Biochemist: The target is a cohesin domain-containing protein: MVIAALVVGGFLATSCSDTDARVTATGPTTLAFEPASAFFNVSPSTVFAQTVRPSFCPAFPPFTAVLDLSISAGSLSLSVTDITVRFVDTFGVSMPQVTLPAPVMTTQFGSALVQARQTRVFPLSLGLGCATGQQGTATVIVVFRDSNGRMSSGQVMAFIR

The starting minibinder has 77 residues: MEYKEFKVKVLGKDFIIFASKQEDEGKEFYAIKEFEVNSKDPRINIFVFQDPDLSPEEVAKEFVKGLKEYLEYKEKQ

Here is the predicted structure of the unmutated complex.
Amino acid sequence: MVIAALVVGGFLATSCSDTDARVTATGPTTLAFEPASAFFNVSPSTVFAQTVRPSFCPAFPPFTAVLDLSISAGSLSLSVTDITVRFVDTFGVSMPQVTLPAPVMTTQFGSALVQARQTRVFPLSLGLGCATGQQGTATVIVVFRDSNGRMSSGQVMAFIR
Amino acid sequence: MEYKEFKVKVLGKDFIIFASKQEDEGKEFYAIKEFEVNSKDPRINIFVFQDPDLSPEEVAKEFVKGLKEYLEYKEKQ
């Protein structure tokens, strides 16, 4: 009953026969191209903040967290449009989120491109500890466009201790 | 978003500093992105400077003071 209604109502893509389908969709749901995919990782997933000495708030904070962002492209090349970094400490106090636009990435890294079937590392760091505690969760949000022009986003977290 | 770029030399090393005033949830702040030019370990260093009443030039100047003191300390290590 519930299952029958769900089957009738919506799942057109699970079947691979074509006809099938599926699931998805769906009769001939066809993309002219394989969908883009991307995988994101921050290494390490637990980061020990490094003490910065000397420091001077607000301009030069007392801790830094190294956040090496890995982006793995699937079958399509990806162009990173921007990266946004958030941090919330263990008491729930947040920093304002910072957006890193593609031109800034291009100036330092030469490009914001991740070639199809490749992994690229974008080394970042975050200064923290002026308005927040040292420990908390950093979230890195990536917005990208694939070589078919499709925009997408993804995110990954790291714990900062 | 608009940002200002500052090219500075500190203790013989070249840096680029991008400073932009941004808003998040109604609060203004400066986002600073900084890196050393021609570094052997290229990295973008990200900072938040929560004094929106300063100019981008004043923010960059305050940041450079801290960077210089940091680099002087590291040279003594």

Where does it sit?

Structural biologist: Its fourth strand pairs with the target strand from Pro123 to Gly127. Its sheet also covers target residues between Met95 and Phe109, while its helix meets the target loop around Phe60. All structures and outcomes here are computed, not measured.

Biochemist: Does the binder substitution F35N reduce predicted affinity?

Structural biologist: Yes, it seems to decrease. Phe35, on the third strand, rests against target Thr107 and Gln108. The smaller, polar asparagine only grazes Gln108, probably leaving that helix less covered. The starting design remains the parent, meaning the best so far.

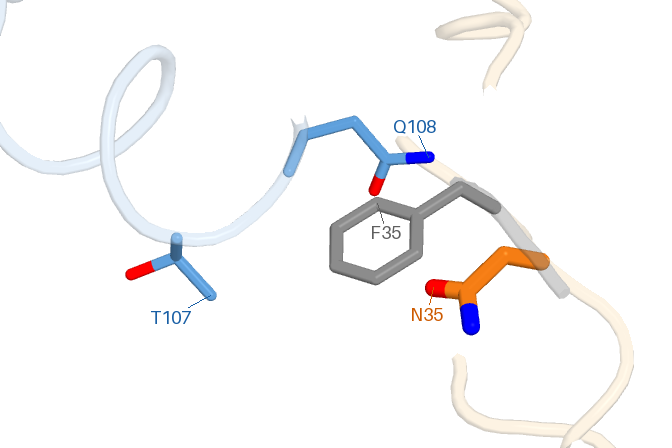
F35N beside target Thr107 and Gln108, with the old side chain gray, the new orange and target residues blue. Here and below, any dashes link polar atoms that lie close in one sampled model; the discussion ignores those that don't recur across predictions.

Biochemist: Is the Q50E candidate predicted to hold on more tightly?

Structural biologist: Seemingly not; its modelled grip stays similar. Either loop residue touches target Pro96, so the added charge appears to matter little. The parent stays.

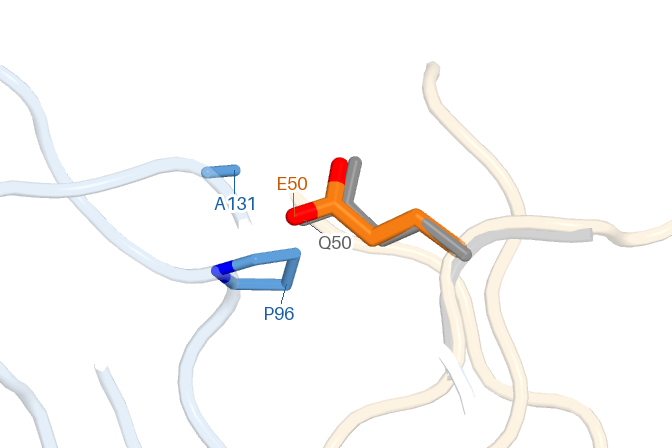
Q50E with target Pro96 and Ala131.

Biochemist: My colleague expects R43K to bind more poorly than the parent. Do you agree?

Structural biologist: Yes, predicted binding is far weaker. Binder loop residue Arg43 forms a salt bridge with target Asp68 and hydrogen-bonds to the Leu124 backbone. Lysine lies against target Val66, Pro123 and Ser125 but makes neither bond, suggesting that charge alone cannot replace arginine's branched tip.

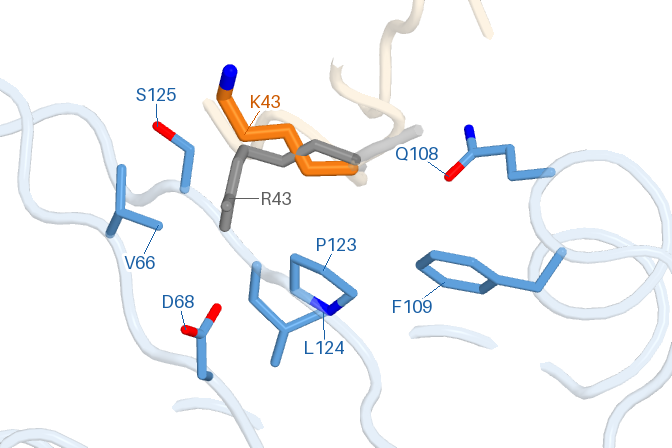
R43K with target Val66, Asp68 and Pro123 to Ser125.

Biochemist: Does F49L lower computed affinity?

Structural biologist: Yes, it seems to fall. On the fourth strand, both side chains meet target Pro58 and Ala59, so the contacts do not explain the loss.

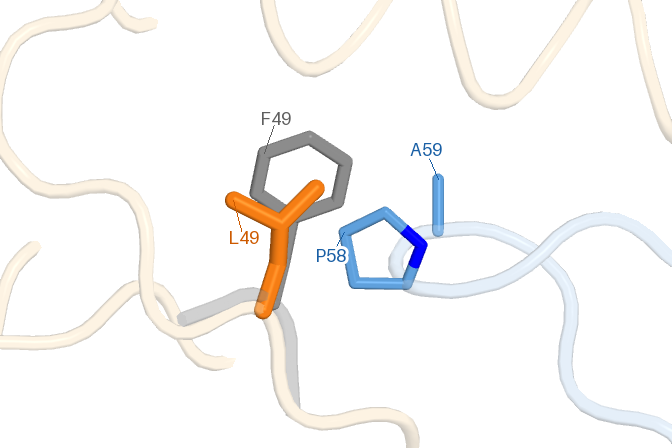
F49L with target Pro58 and Ala59.

Biochemist: Does Q22F tighten the modelled grip?

Structural biologist: Seemingly not; it loosens greatly. Gln22, on the second strand, skims target Gln97 to Thr99. Phenylalanine reaches target Pro96, but binder Asp24 loses its hydrogen bond to the Gln97 backbone. The ring may displace its neighbours.

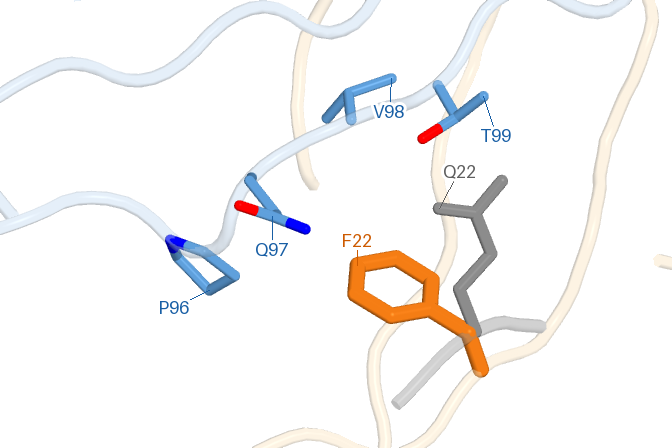
Q22F with target Pro96 to Thr99.

Biochemist: Is R43Y expected to weaken binding, as my colleague thinks?

Structural biologist: Yes, the predicted loss is large. Tyrosine keeps the backbone hydrogen bond to target Gln108 but, like lysine, loses the bonds to Asp68 and Leu124. The parent keeps arginine.

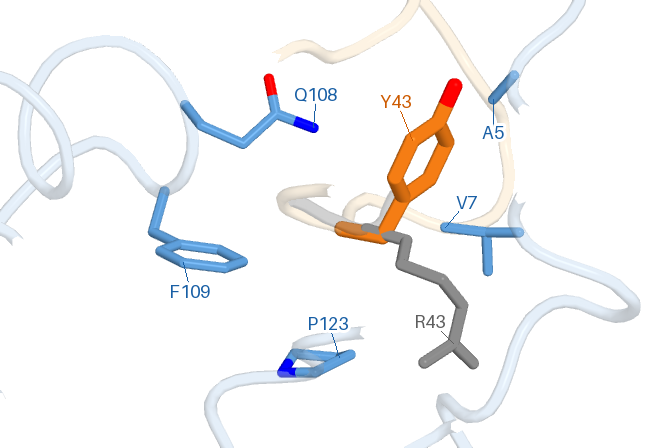
R43Y with target Gln108, Phe109 and Pro123, the old binder overlaid on the new pose.

Biochemist: Does P42K reduce predicted affinity?

Structural biologist: No, it seems to increase, and this candidate becomes the parent. Both loop residues only brush target Gln108, Phe109 and Pro123, so contacts offer no explanation. Removing proline might relax the backbone beside binder Arg43.

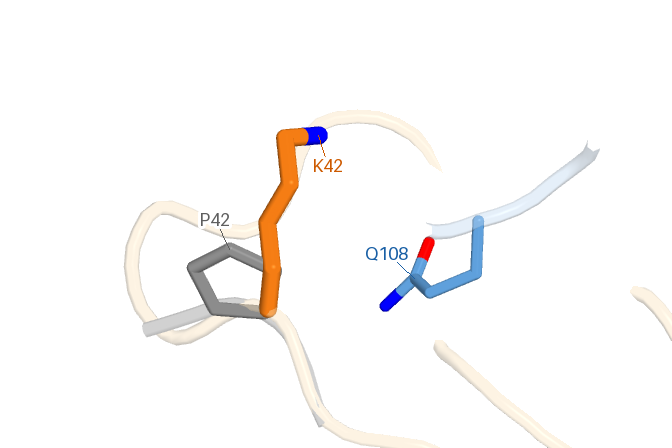
P42K with target Gln108.

Biochemist: Is the candidate with E34Y and E75K predicted to hold more tightly?

Structural biologist: Seemingly yes, and both substitutions carry forward. On the third strand, Glu34 has no stable target contact, whereas Tyr34 joins the residues around target Phe60. Helix position 75 makes no lasting contact either way. Aromatic packing is a plausible cause, but the two effects are not separated.

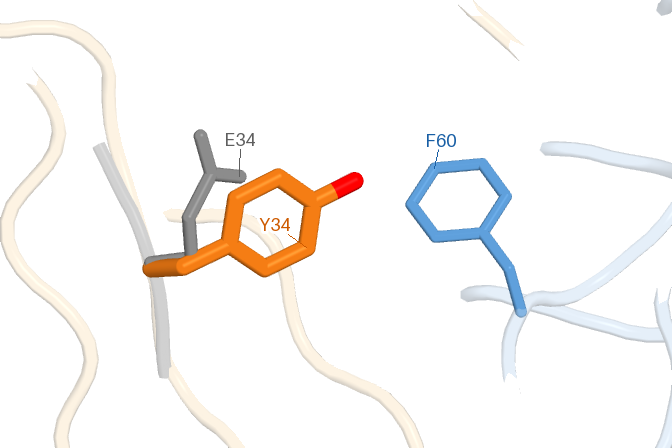
E34Y with target Phe60.

Biochemist: My colleague expects poorer binding from F49D. What is your opinion?

Structural biologist: The prediction agrees. Phe49 touches target Ala59 in this parent, while aspartate touches Pro58 instead. A carboxylate probably suits this nonpolar patch poorly.

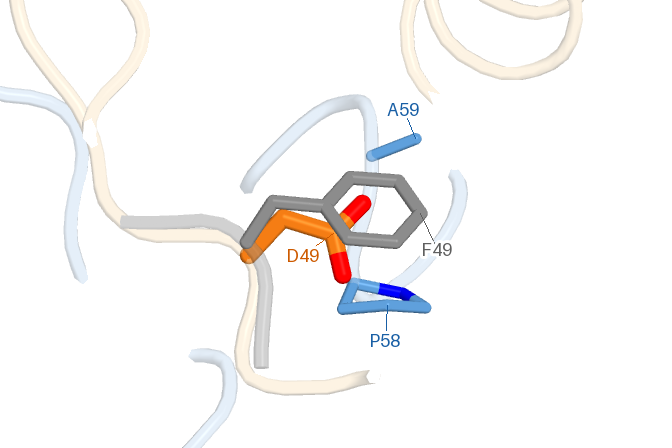
F49D with target Pro58 and Ala59.

Biochemist: Do I44G and F63Y together reduce computed affinity?

Structural biologist: Yes, it seems to drop sharply. Ile44, on the fourth strand, nestles among target Leu100, Val104, Gln108 and Phe109, with backbone hydrogen bonds to Pro123 and Ser125. Glycine loses both the packing and the pairing. On the binder helix, Tyr63 keeps target Phe60 and adds Ala59. Glycine looks the likelier cause, though either substitution could contribute.

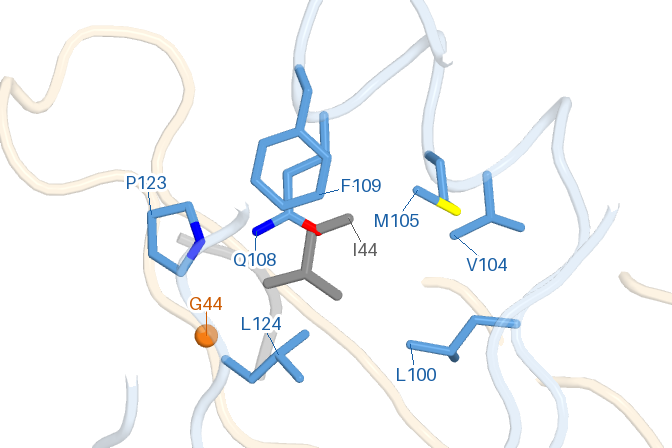
I44G with target Leu100, Val104, Gln108, Phe109 and Pro123.

Biochemist: Does G66L give a tighter predicted hold?

Structural biologist: Seemingly not; it becomes far looser. Helix residue Gly66 scarcely meets target Ala59 and Phe60, while leucine contacts both, plus Phe56. Those gains do not explain the result; perhaps the bulk crowds a loop that glycine lets approach closely.

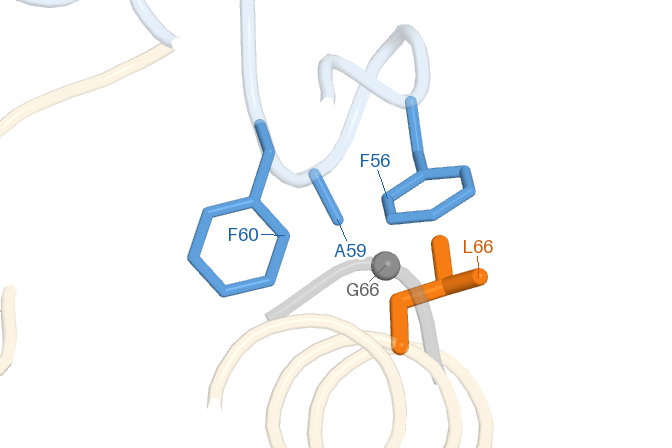
G66L with target Phe56, Ala59 and Phe60.

Biochemist: Should we expect K33I to bind more poorly, as my colleague suspects?

Structural biologist: No, predicted binding is comparable, and the parent stays. Lys33, on the third strand, touches target Leu100 and hydrogen-bonds to the Thr99 backbone. Isoleucine trades that bond for nonpolar contact with Pro101 and Val104, apparently an even exchange.

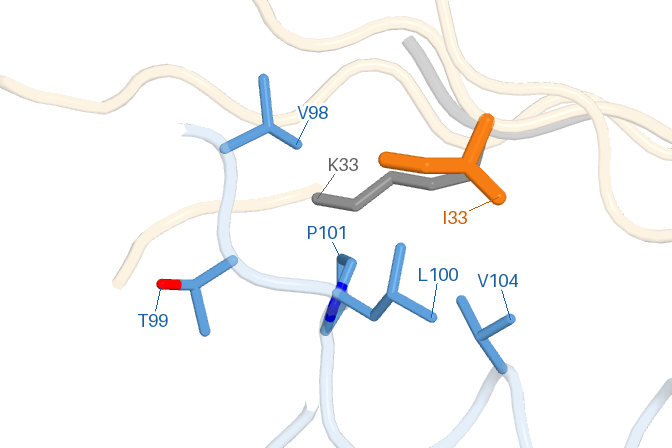
K33I with target Thr99, Leu100, Pro101 and Val104.

Biochemist: Does F49M reduce modelled affinity?

Structural biologist: No, it seems steady, so the parent is unchanged. Methionine retains the contact with target Ala59. Its long, flexible chain may mimic phenylalanine better than branched leucine or charged aspartate does.

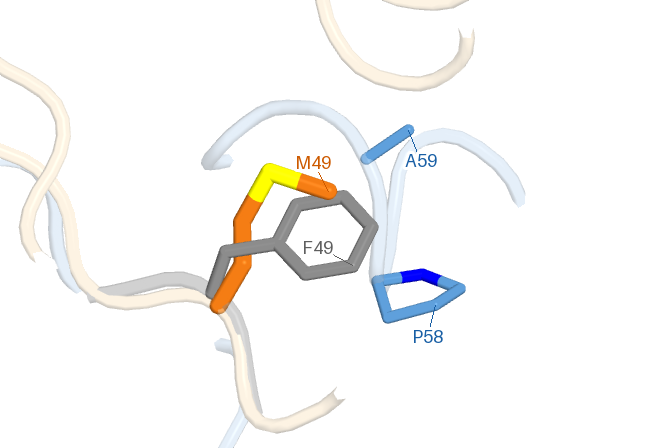
F49M with target Pro58 and Ala59.

Biochemist: Does R43F with E69D strengthen the computed grip?

Structural biologist: Seemingly not; it weakens greatly. Phenylalanine still lies against target Pro123 and Ser125 but lacks arginine's bonds to Asp68 and Leu124. On the binder helix, the shorter Asp69 loses target Phe56. The result fits the other Arg43 replacements, although E69D may share the blame.

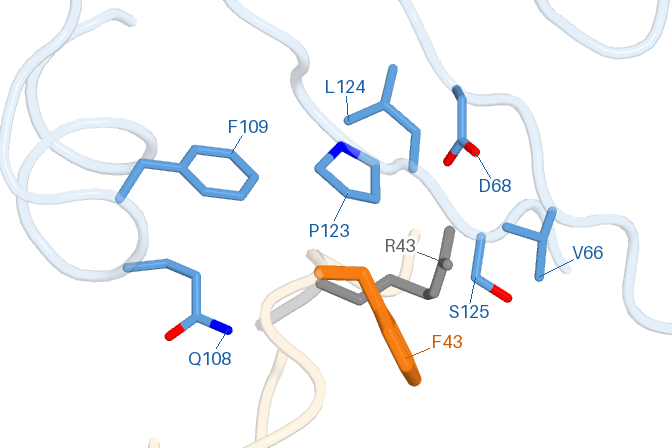
R43F with target Asp68 and Pro123 to Ser125.

Biochemist: My colleague expects Y34E with F63Y to bind more poorly. Is that so?

Structural biologist: Yes, far more poorly in the prediction. Restoring binder Glu34 removes a contact with target Phe60, while Tyr63 touches that ring as Phe63 does. The lost packing, the added hydroxyl or both could be responsible.

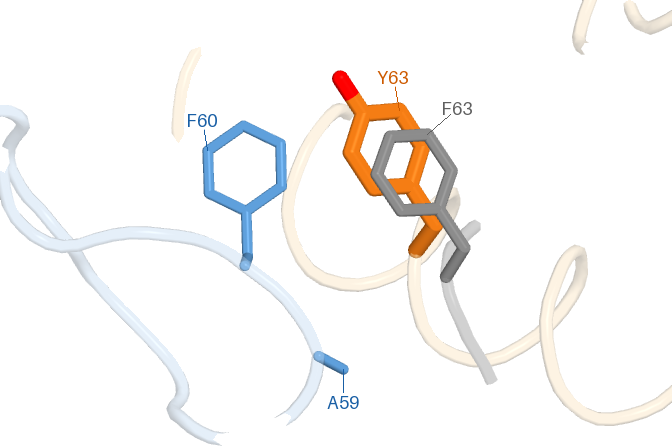
F63Y with target Ala59 and Phe60.

Biochemist: Does K33F reduce predicted affinity?

Structural biologist: No, it seems to rise, and the substitution is kept. Phenylalanine gives up lysine's hydrogen bond but spans target Val98, Thr99, Leu100, Pro101 and Val104. Binder Gln22 now bonds to the Thr99 backbone. That also happens with K33I, so the ring's broader coverage is the likelier advantage.

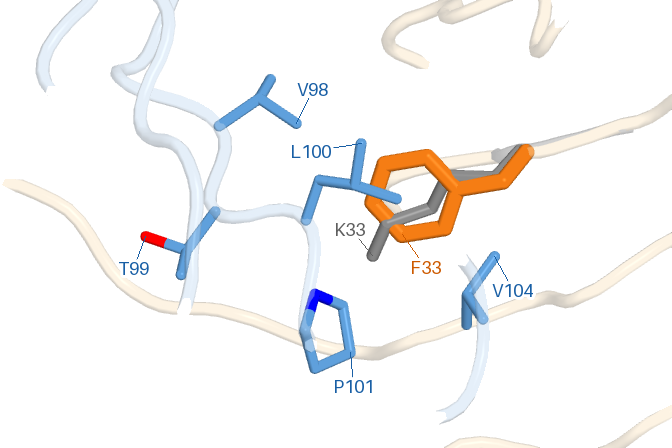
K33F with target Val98 to Pro101 and Val104.

Biochemist: Which candidate is best overall?

Structural biologist: The one carrying K33F, E34Y, P42K and E75K. It is predicted to bind far better than the start, with a confidently modelled interface: MEYKEFKVKVLGKDFIIFASKQEDEGKEFYAIFYFEVNSKDKRINIFVFQDPDLSPEEVAKEFVKGLKEYLEYKKKQ

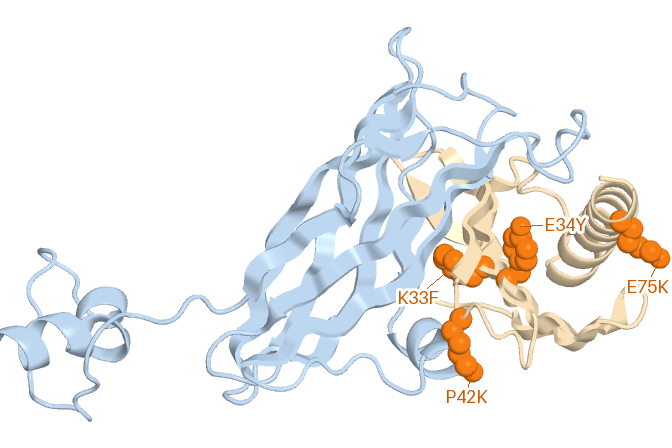
The final complex, with the target pale blue, the binder pale orange and changed side chains as orange spheres.

Biochemist: So what does this target want from a binder?

Structural biologist: The predictions favor a strand paired with target Pro123 to Gly127, with binder Ile44 and Ile46 supplying hydrophobic packing and Arg43 bridging to target Asp68. They favor aromatic rings at binder positions 33 and 35, covering the target from Val98 to Gln108, and phenylalanine or methionine at 49. Lysine is preferred to proline at binder position 42. In the best model, binder Tyr34, Phe47, Phe63, Leu67 and Tyr70 surround target Phe60.

On the binder, they argue against replacing Arg43, or placing phenylalanine at 22, asparagine at 35, leucine or aspartate at 49, or leucine at 66. Gly44 and Tyr63 are suspect too, though seen only in paired substitutions. Added bulk seems to help only where there is room for it.